Reworking a nanobody against the antirestriction protein ArdR

An aspartate stands out in the site studied here. It lies in a loop of the target, with a leucine beside it in the chain, so a fixed negative charge and a greasy side chain sit next to each other. A binder has to satisfy both. The target is ArdR, an antirestriction protein from Pasteurellaceae, and the binder is a nanobody, a single antibody domain that makes contact mainly through three loops, CDR1, CDR2 and CDR3. The structures and the changes in binding described below were all computed; none was measured.

Target sequence: MHKESYIRKAKAWLDNNPELKGAGFVKFFNGKIYGWSRELNPAIVWKDKPGTIALGSDLSIFIAKGGNYFYGAEYWEEIDWDDIEQL
Starting nanobody: QVQLQESGGGLVQAGGSLRLSCAASRSLDSFSSMNWYRQPPGMQRELVATIGKKGLTNYADSVKGRFTISRDRARNTVYLQMNSLKPEDTGVYYCNAMERRPATLRAIFYWGQGTQVTVSS

Predicted starting complex, target first:
């Protein structure tokens, strides 16, 4: 999924959830939005599956890595948009 | 404490250009990103342009091709070059710096006071 598609989907979602605009992260799994978080807290990263994309309000992007689908991810890593097009 | 000082706003006719500046009291590299927001009359504040620490830029669809965000690290200053201005670009433009806490990546925002841009038809 391309950069513009992530940004467009996040904007449309936030337009329907205007109280969440600003500081947080819109979270995607398999190209679909499933949630939002104000932060990417390592203490609870296991609640997200490896491969989750988190899009920040400044358009920074992070991916949940490590672990597995059943136990969840182990850490968040900042990535470039070029990397996300290869996912 | 971080201070952001905008300048360069004003009244301009449609089709004209303006360059906004934002001087930061702290190194630009200490922030995750520098951003421009705007608040049109009677509307919510919206993101206009962003430049990340690594230099990645992005723009709202309504300004793509017309606005350019840039920075001068030596002067701790961020710019917004606004070309082909339209009346709908009218609003208060805010400089914003975003810093992230190291462990949780929770955003901390610092805001300038805003500078008025008015585009007459």
């Amino acid at each position: 999924m391309h950069k513009e598609s992530y940004i467009r989907k996040a904007k449309a979602w936030l337009d329907n959830n205007p109280e969440l605009k600003g500081a947080g992260f819109v979270k995607f799994f398999n190209g679909k939005i499933y949630g939002w978080s104000r932060e990417l807290n390592p203490a609870i990263v296991w609640k997200d599956k490896p491969g989750t994309i988190a899009l920040g309000s400044d358009l920074s992007i992070f991916i949940a890595k490590g672990g597995n689908y059943f136990y969840g991810a182990e850490y968040w890593e900042e990535i470039d948009w070029d990397d996300i097009e290869q996912l | 404490q971080v201070q952001l000082q905008e300048s360069g706003g004003g009244l301009v006719q449609a089709g004209g250009s303006l360059r906004l500046s934002c001087a930061a009291s702290r190194s630009l590299d200490s922030f995750s990103s520098m951003n421009w927001y705007r608040q049109p009359p009677g509307m919510q504040r919206e993101l206009v342009a962003t430049i990340g620490k690594k230099g990645l830029t992005n723009y709202a669809d309504s300004v793509k091709g017309r606005f350019t965000i840039s920075r001068d690290r030596a002067r701790n200053t961020v710019y917004l070059q606004m070309n082909s201005l339209k009346p709908e670009d009218t609003g208060v433009y805010y400089c914003n710096a975003m810093e992230r806490r190291p462990a949780t990546l929770r955003a901390i925002f610092y805001w300038g006071q805003g500078t008025q841009v008015t585009v007459s038809s």

Residues are numbered sequentially along each chain, not by an antibody numbering scheme. The aspartate is target Asp58 and its neighbor is target Leu59. In the starting model, binder Arg100 in CDR3 formed a salt bridge with target Asp58 and lay against target Phe25, while binder Ser33 in CDR1 and Met98 in CDR3 also touched Asp58. From CDR2, Thr50 and Asn58 contacted target Leu59, and Leu56 contacted target Trp81. Further along CDR3, Thr104, Leu105 and Arg106 covered target residues 38 to 40 and Phe62. Each step below altered the best design so far, called the current lead.

The first step made the mutation Thr50→Ser in CDR2. Per the run, it appeared to compromise binding severely. Thr50 had rested on target Leu59; with serine there, the model no longer placed the nanobody confidently on the site. Serine lacks threonine's methyl group, so it probably offered too little nonpolar surface to the leucine. The starting design remained the current lead.

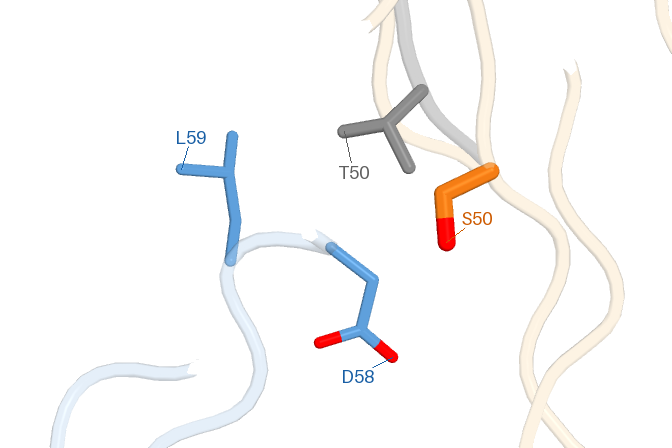
Thr50→Ser in close-up, with the old side chain gray, the new one orange, and target residues Asp58 and Leu59 blue. Each close-up shows one of several predicted models, with close polar atoms joined by dashes; the text counts only contacts that most of the models share.

The second step turned to CDR1 with Ser33→Phe. The binding outlook was strongly negative in the prediction. Ser33 had sat against target Asp58, and the phenylalanine variant lost any dependable placement. A likely reason is that a large nonpolar ring suits a charged carboxylate poorly where a small polar side chain had fitted. The mutation was dropped.

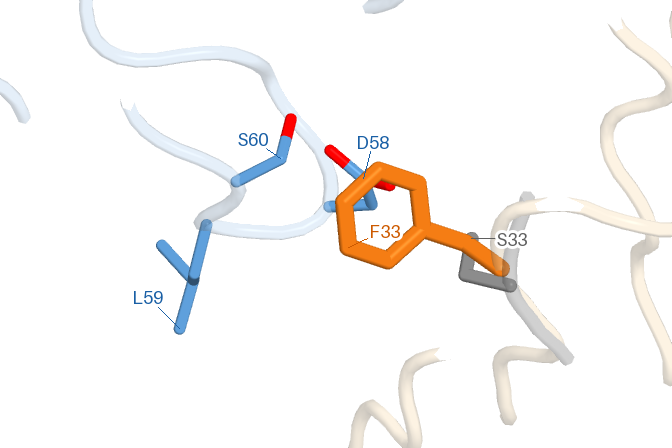
Ser33→Phe laid onto the earlier design's pose, near target residues Asp58, Leu59 and Ser60.

The third step returned to position 50 with Thr50→Ile. Relative to the current lead, this mutation was predicted to strengthen the association with the target by a large margin. Ile50 kept the contact with target Leu59 and added one with target Asp58, while binder Ser32 in CDR1 also came to rest on Asp58. Isoleucine is larger and more hydrophobic than threonine, which probably suits the leucine better. Thr50→Ile was carried forward as the new lead.

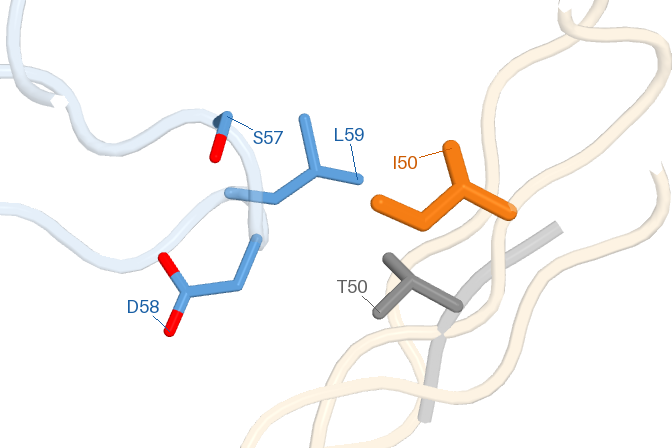
Thr50→Ile in close-up, with target residues Ser57, Asp58 and Leu59.

Next came Arg100→Tyr in CDR3. When it was introduced into the current lead, predicted binding was greatly weakened. Arg100 had paired its positive charge with target Asp58 and lain along target Phe25; the tyrosine variant had no reliable pose. Tyrosine can stack on an aromatic ring but carries no positive charge, and that loss is the likeliest cause. Arg100 stayed.

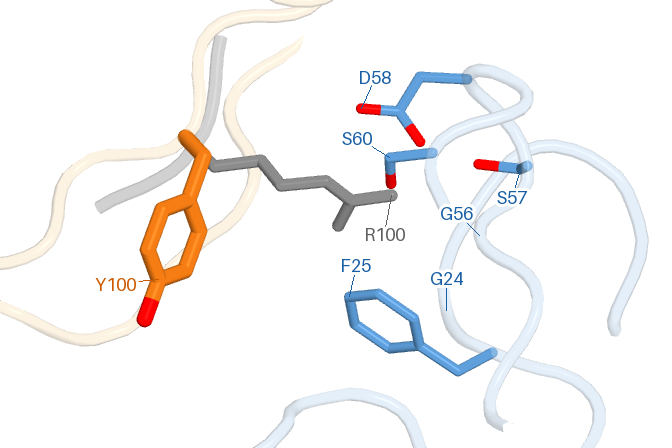
Arg100→Tyr laid onto the earlier design's pose, near target residues Gly24, Phe25, Gly56, Ser57, Asp58 and Ser60.

Ser32→Tyr followed, in CDR1. Per the run, it appeared to compromise binding, again by a large margin. Ser32 had hydrogen-bonded to target Asp58 and packed against it, and with tyrosine the predicted complex lost its definition. Tyrosine keeps a hydroxyl group, so the added bulk is the more probable problem. The lead did not change.

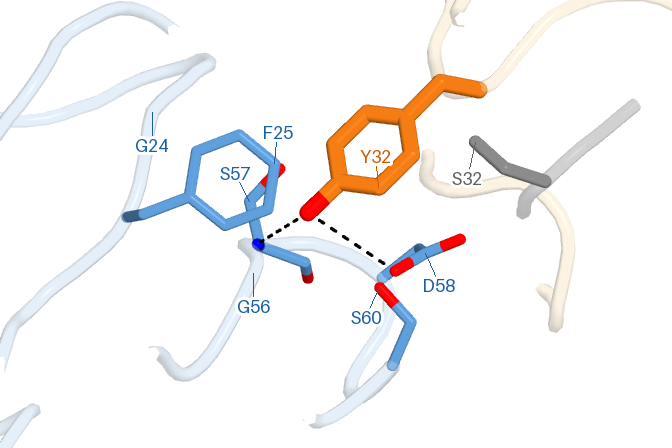
Ser32→Tyr in close-up, with target residues Gly24, Phe25, Gly56, Ser57, Asp58 and Ser60.

The next step tried Arg100→Phe. Its binding outlook was strongly negative in the prediction. The salt bridge with target Asp58 and the contact with target Phe25 gave way to an uncertain placement. Like tyrosine, phenylalanine is aromatic but uncharged, so it presumably left the aspartate without a partner. The mutation was not kept.

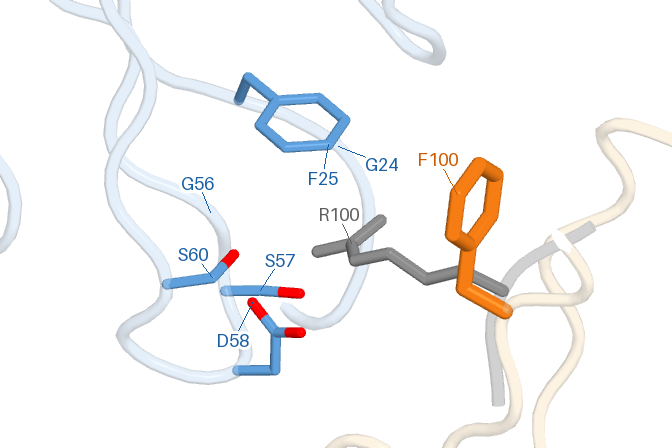
Arg100→Phe laid onto the earlier design's pose, near target residues Gly24, Phe25, Gly56, Ser57, Asp58 and Ser60.

Attention then moved to CDR2 with Asn58→Tyr. Relative to the current lead, this mutation was not predicted to alter the association with the target appreciably. Asn58 had touched only target Leu59, whereas Tyr58 reached target Ile7, Lys11 and Leu59. At the same time, binder Ile50 lost its contact with target Asp58, which may have offset the gain. With no clear advantage, the tyrosine was not adopted.

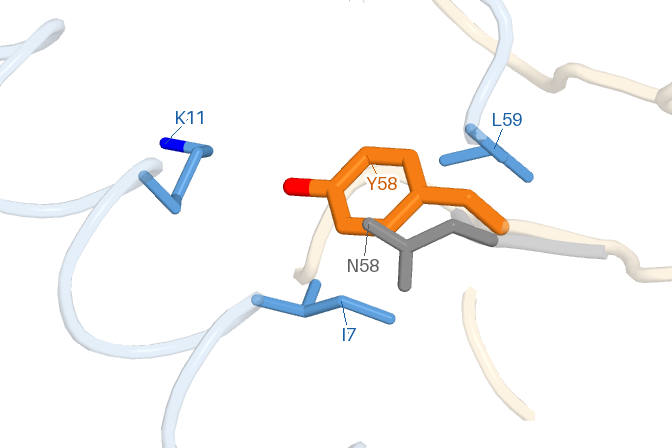
Asn58→Tyr in close-up, with target residues Ile7, Lys11 and Leu59.

A paired step combined Ser33→His in CDR1 + Leu56→Tyr in CDR2. When both were introduced into the current lead, predicted binding was greatly weakened. Ser33 had lain against target Asp58, and Leu56 against target Lys3, Leu59 and Trp81; neither replacement had a trustworthy position. Both new side chains are larger and more polar or aromatic than those they replaced, but the step cannot show which one did the harm. Both were discarded.

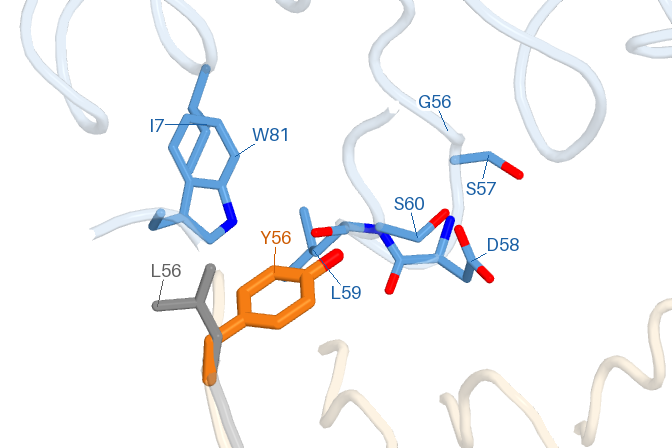
Leu56→Tyr, from the paired step, laid onto the earlier design's pose near target residues Ile7, Gly56, Ser57, Asp58, Leu59, Ser60 and Trp81.

Another pair joined Leu56→Phe in CDR2 + Arg100→Gly in CDR3. Per the run, the combination appeared to compromise binding severely. It replaced the leucine that met target Lys3, Leu59 and Trp81, and removed the arginine that met target Phe25 and Asp58. Glycine has no side chain to supply the lost charge, which could account for the result, but the effect of phenylalanine at position 56 remains unresolved. The lead stood.

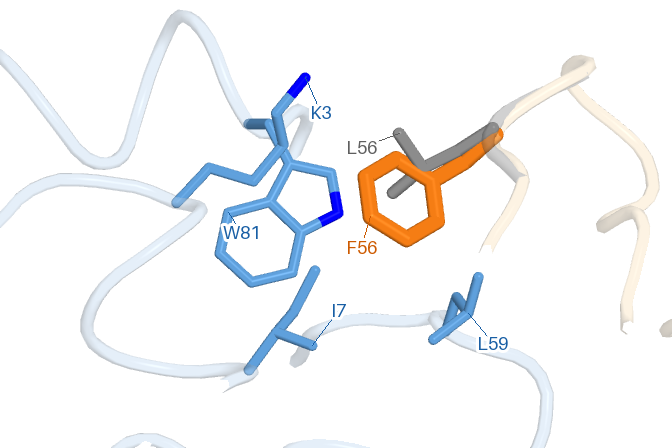
Leu56→Phe, from the paired step, laid onto the earlier design's pose near target residues Lys3, Ile7, Leu59 and Trp81.

The following step put a polar residue at position 100, Arg100→Asn. The binding outlook was strongly negative in the prediction. Once more the arginine's contacts with target Asp58 and Phe25 were replaced by a pose too uncertain to trust. Asparagine is polar but neutral and shorter than arginine, so polarity alone was probably not enough. Arginine was retained.

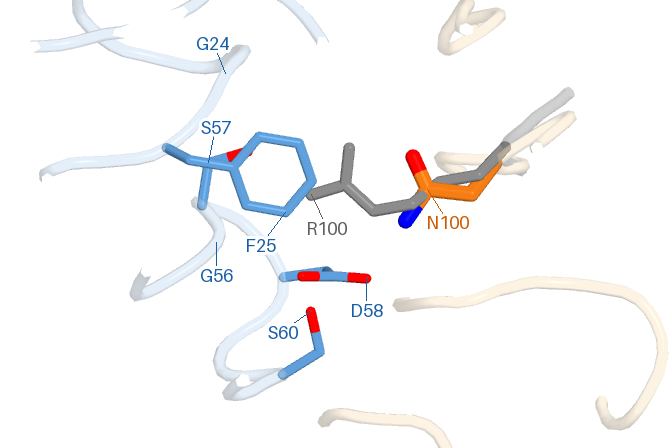
Arg100→Asn laid onto the earlier design's pose, near target residues Gly24, Phe25, Gly56, Ser57, Asp58 and Ser60.

Position 58 of the binder was then revisited with Asn58→Asp. Relative to the current lead, this mutation was predicted to strengthen the association with the target, a plain gain. The contact between Asn58 and target Leu59 gave way to a salt bridge between binder Asp58 and target Lys11. Opposite charges offer a simple explanation. The mutation was carried forward, so both chains now had an aspartate numbered 58.

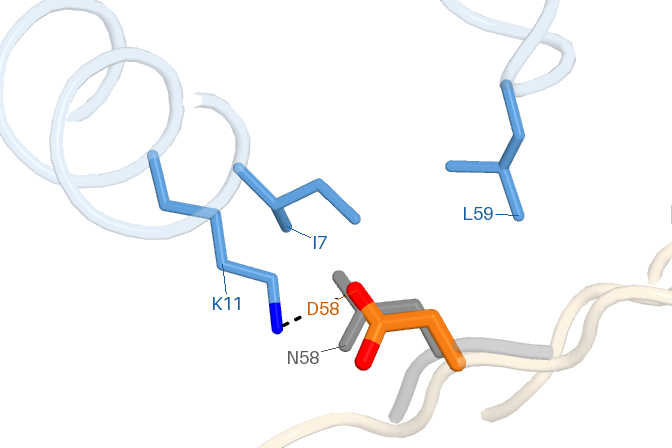
Asn58→Asp in close-up, with target residues Ile7, Lys11 and Leu59.

Two serines were introduced together next, Asp29→Ser in CDR1 + Gly52→Ser in CDR2. When they were added to the current lead, predicted binding was plainly improved. Residue 29 had no steady contact with the target before or after. Residue 52 had only grazed target Asp58, and as serine it grazed Leu59 too, while binder Leu56 lost its contact with that leucine. These small shifts do not explain the gain, and the two mutations were not separated. Both entered the new lead.

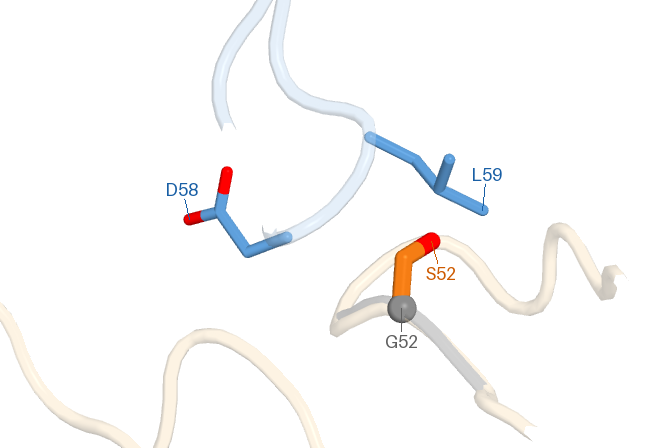
Gly52→Ser, from the paired step, in close-up with target residues Asp58 and Leu59.

Thr104→Val in CDR3 came next. Per the run, it appeared to compromise binding, a plain loss. Val104 still touched target Glu39, added a contact with target Asn41, and kept the backbone-to-backbone hydrogen bond with target Leu40. The contacts therefore do not account for the drop, though valine's lack of a hydroxyl group beside a charged glutamate may have mattered. Threonine was kept.

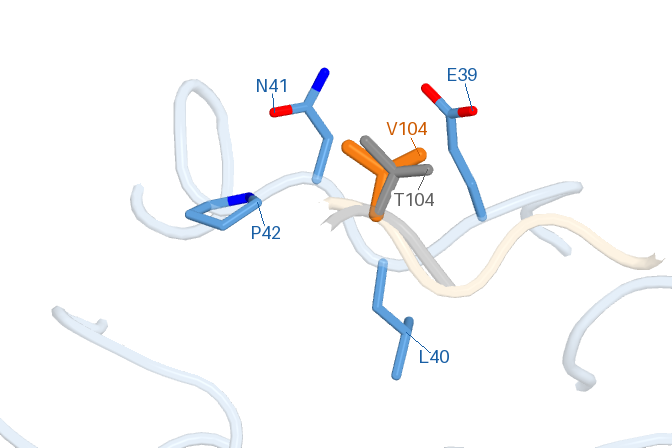
Thr104→Val in close-up, with target residues Glu39, Leu40, Asn41 and Pro42.

Position 100 was tested again with Arg100→Trp. The binding outlook was strongly negative in the prediction. The salt bridge to target Asp58 and the packing on target Phe25 were replaced by no dependable arrangement. Tryptophan offers a large aromatic surface, but that evidently did not make up for the missing positive charge. The lead was unchanged.

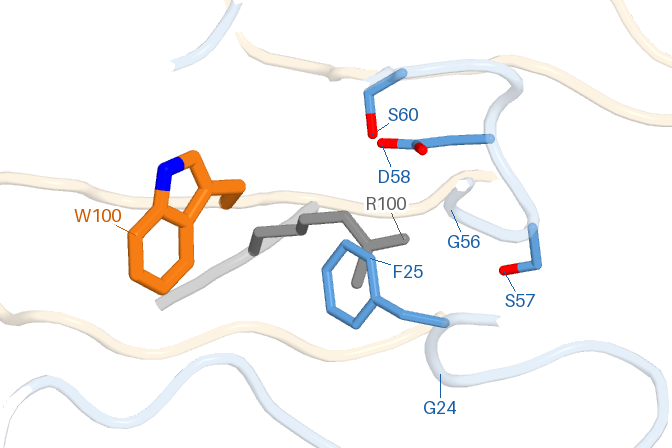
Arg100→Trp laid onto the earlier design's pose, near target residues Gly24, Phe25, Gly56, Ser57, Asp58 and Ser60.

The next step reversed an earlier gain, Ile50→Thr. Relative to the current lead, it was predicted to weaken the association with the target, a plain loss. Ile50 had packed on target Asp58 and Leu59, while Thr50 only grazed target Ser57. Binder Asp61 gained a salt bridge with target Lys11, but binder Arg106 lost its own with target Glu39. The smaller, less hydrophobic side chain probably cost useful contact with the leucine. Isoleucine remained.

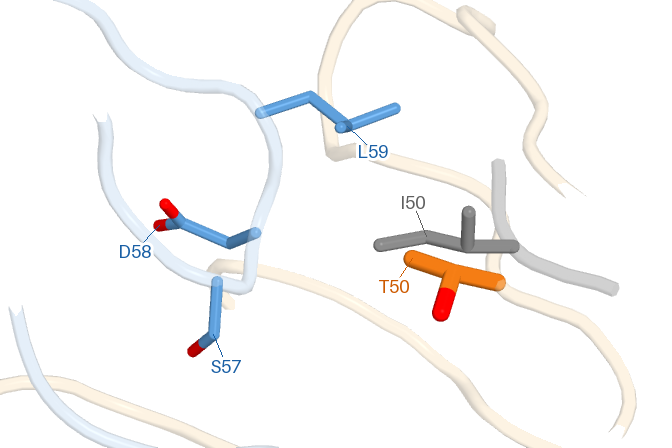
Ile50→Thr in close-up, with target residues Ser57, Asp58 and Leu59.

Ala103→Glu, in CDR3, followed. When it was introduced into the current lead, predicted binding was left essentially unchanged. Ala103 had made slight contact with target Leu40 and Pro42, and Glu103 settled against Pro42 alone. Proline offers no charge to pair with glutamate, which may be why the new side chain brought no benefit. The alanine stayed.

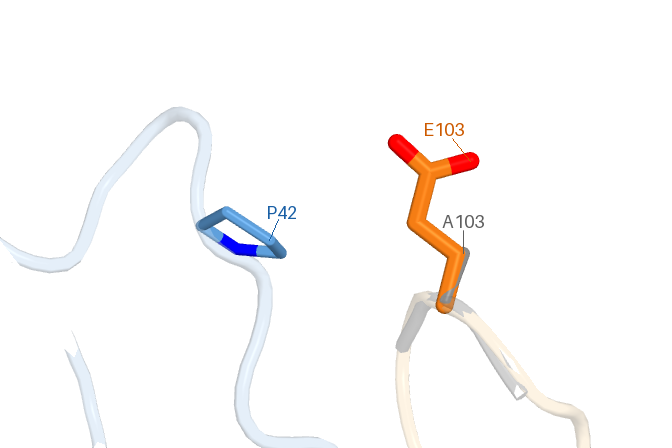
Ala103→Glu in close-up, with target residue Pro42.

At the far end of CDR2, Thr57→Trp was tried. Per the run, it appeared to be neutral. Threonine had made only marginal contact with target Leu59, and tryptophan did no more. The extra aromatic surface seems to have gone largely unused by the target. The mutation was not adopted.

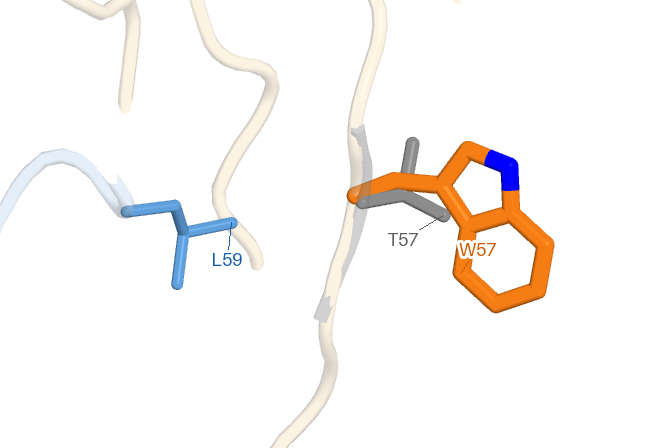
Thr57→Trp in close-up, with target residue Leu59.

Its neighbor was altered next, Tyr59→Lys. The binding outlook was neutral in the prediction. Residue 59 hydrogen-bonded to target Lys11 through its own backbone, and that bond survived the change, which probably explains the tolerance. Binder Arg106 lost its salt bridge with target Glu39, with no evident net cost. Tyrosine was kept.

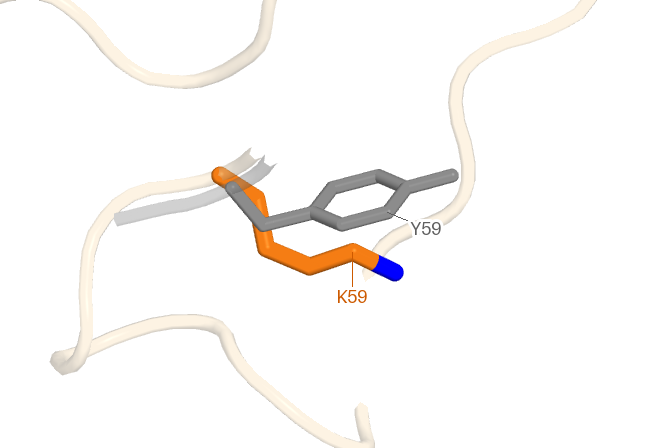
Tyr59→Lys in close-up, where no target residue lies close enough to be drawn.

Arg100→Ser was another test of the CDR3 arginine. Relative to the current lead, it was predicted to weaken the association with the target by a large margin. The partner of target Asp58 and Phe25 was gone, and no convincing pose took its place. Serine is small and uncharged, so it could neither balance the aspartate nor fill the arginine's space. The mutation was rejected.

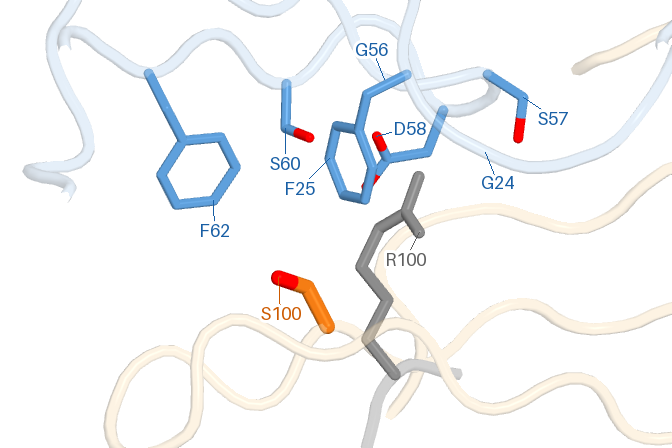
Arg100→Ser in close-up, with target residues Gly24, Phe25, Gly56, Ser57, Asp58, Ser60 and Phe62.

The best design overall was therefore the lead carrying Thr50→Ile, Asn58→Asp, Asp29→Ser and Gly52→Ser, predicted to bind far better than the starting nanobody. Its modelled interface was confident, and it included a salt bridge from binder Lys54 to target Glu78 and Asp80.

Final nanobody: QVQLQESGGGLVQAGGSLRLSCAASRSLSSFSSMNWYRQPPGMQRELVAIISKKGLTDYADSVKGRFTISRDRARNTVYLQMNSLKPEDTGVYYCNAMERRPATLRAIFYWGQGTQVTVSS

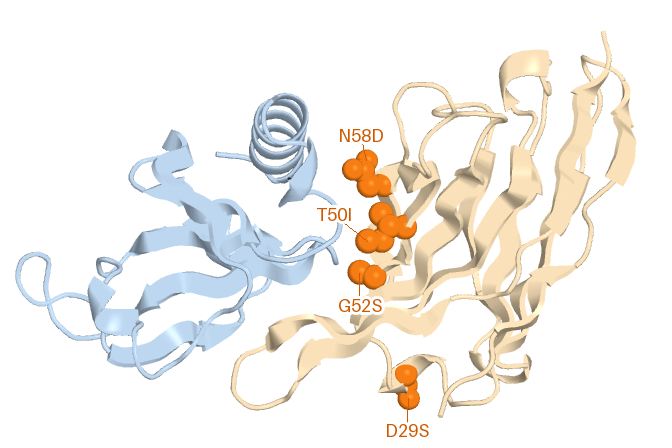
The whole final complex, with the target pale blue, the nanobody pale orange, and the side chains that differ from the start shown as orange spheres.

Taken together, the predictions favor a binder that answers target Asp58 with a positive charge. Arginine at position 100 did this while also covering target Phe25, and every replacement tried alone, whether aromatic, polar or small, was predicted to be far worse. Around the same aspartate, the predictions favor small serines at positions 32 and 33. Tyrosine at 32 and phenylalanine at 33 were each strongly disfavored, and histidine at 33 failed only in company with another mutation.

Target Leu59 wants a hydrophobic partner. At position 50, isoleucine was favored over threonine in two different backgrounds, and serine fared far worse than threonine in the starting design. Target Lys11 is best met by a negative charge: aspartate at position 58 was favored, while a tyrosine that made more contacts gave no gain. Leucine at position 56 is worth keeping against target Trp81, although its aromatic replacements were tested only alongside other changes. Threonine at position 104 was favored over valine for reasons the contacts leave unclear.

Positions 57, 59 and 103 tolerated the changes tried, so the predictions offer little reason to expect gains from bulk or charge there. The serines at 29 and 52 are best kept as a pair until each has been tested alone. Above all, the predictions advise against giving up the charge at position 100, or crowding target Asp58 from CDR1, in exchange for more aromatic surface.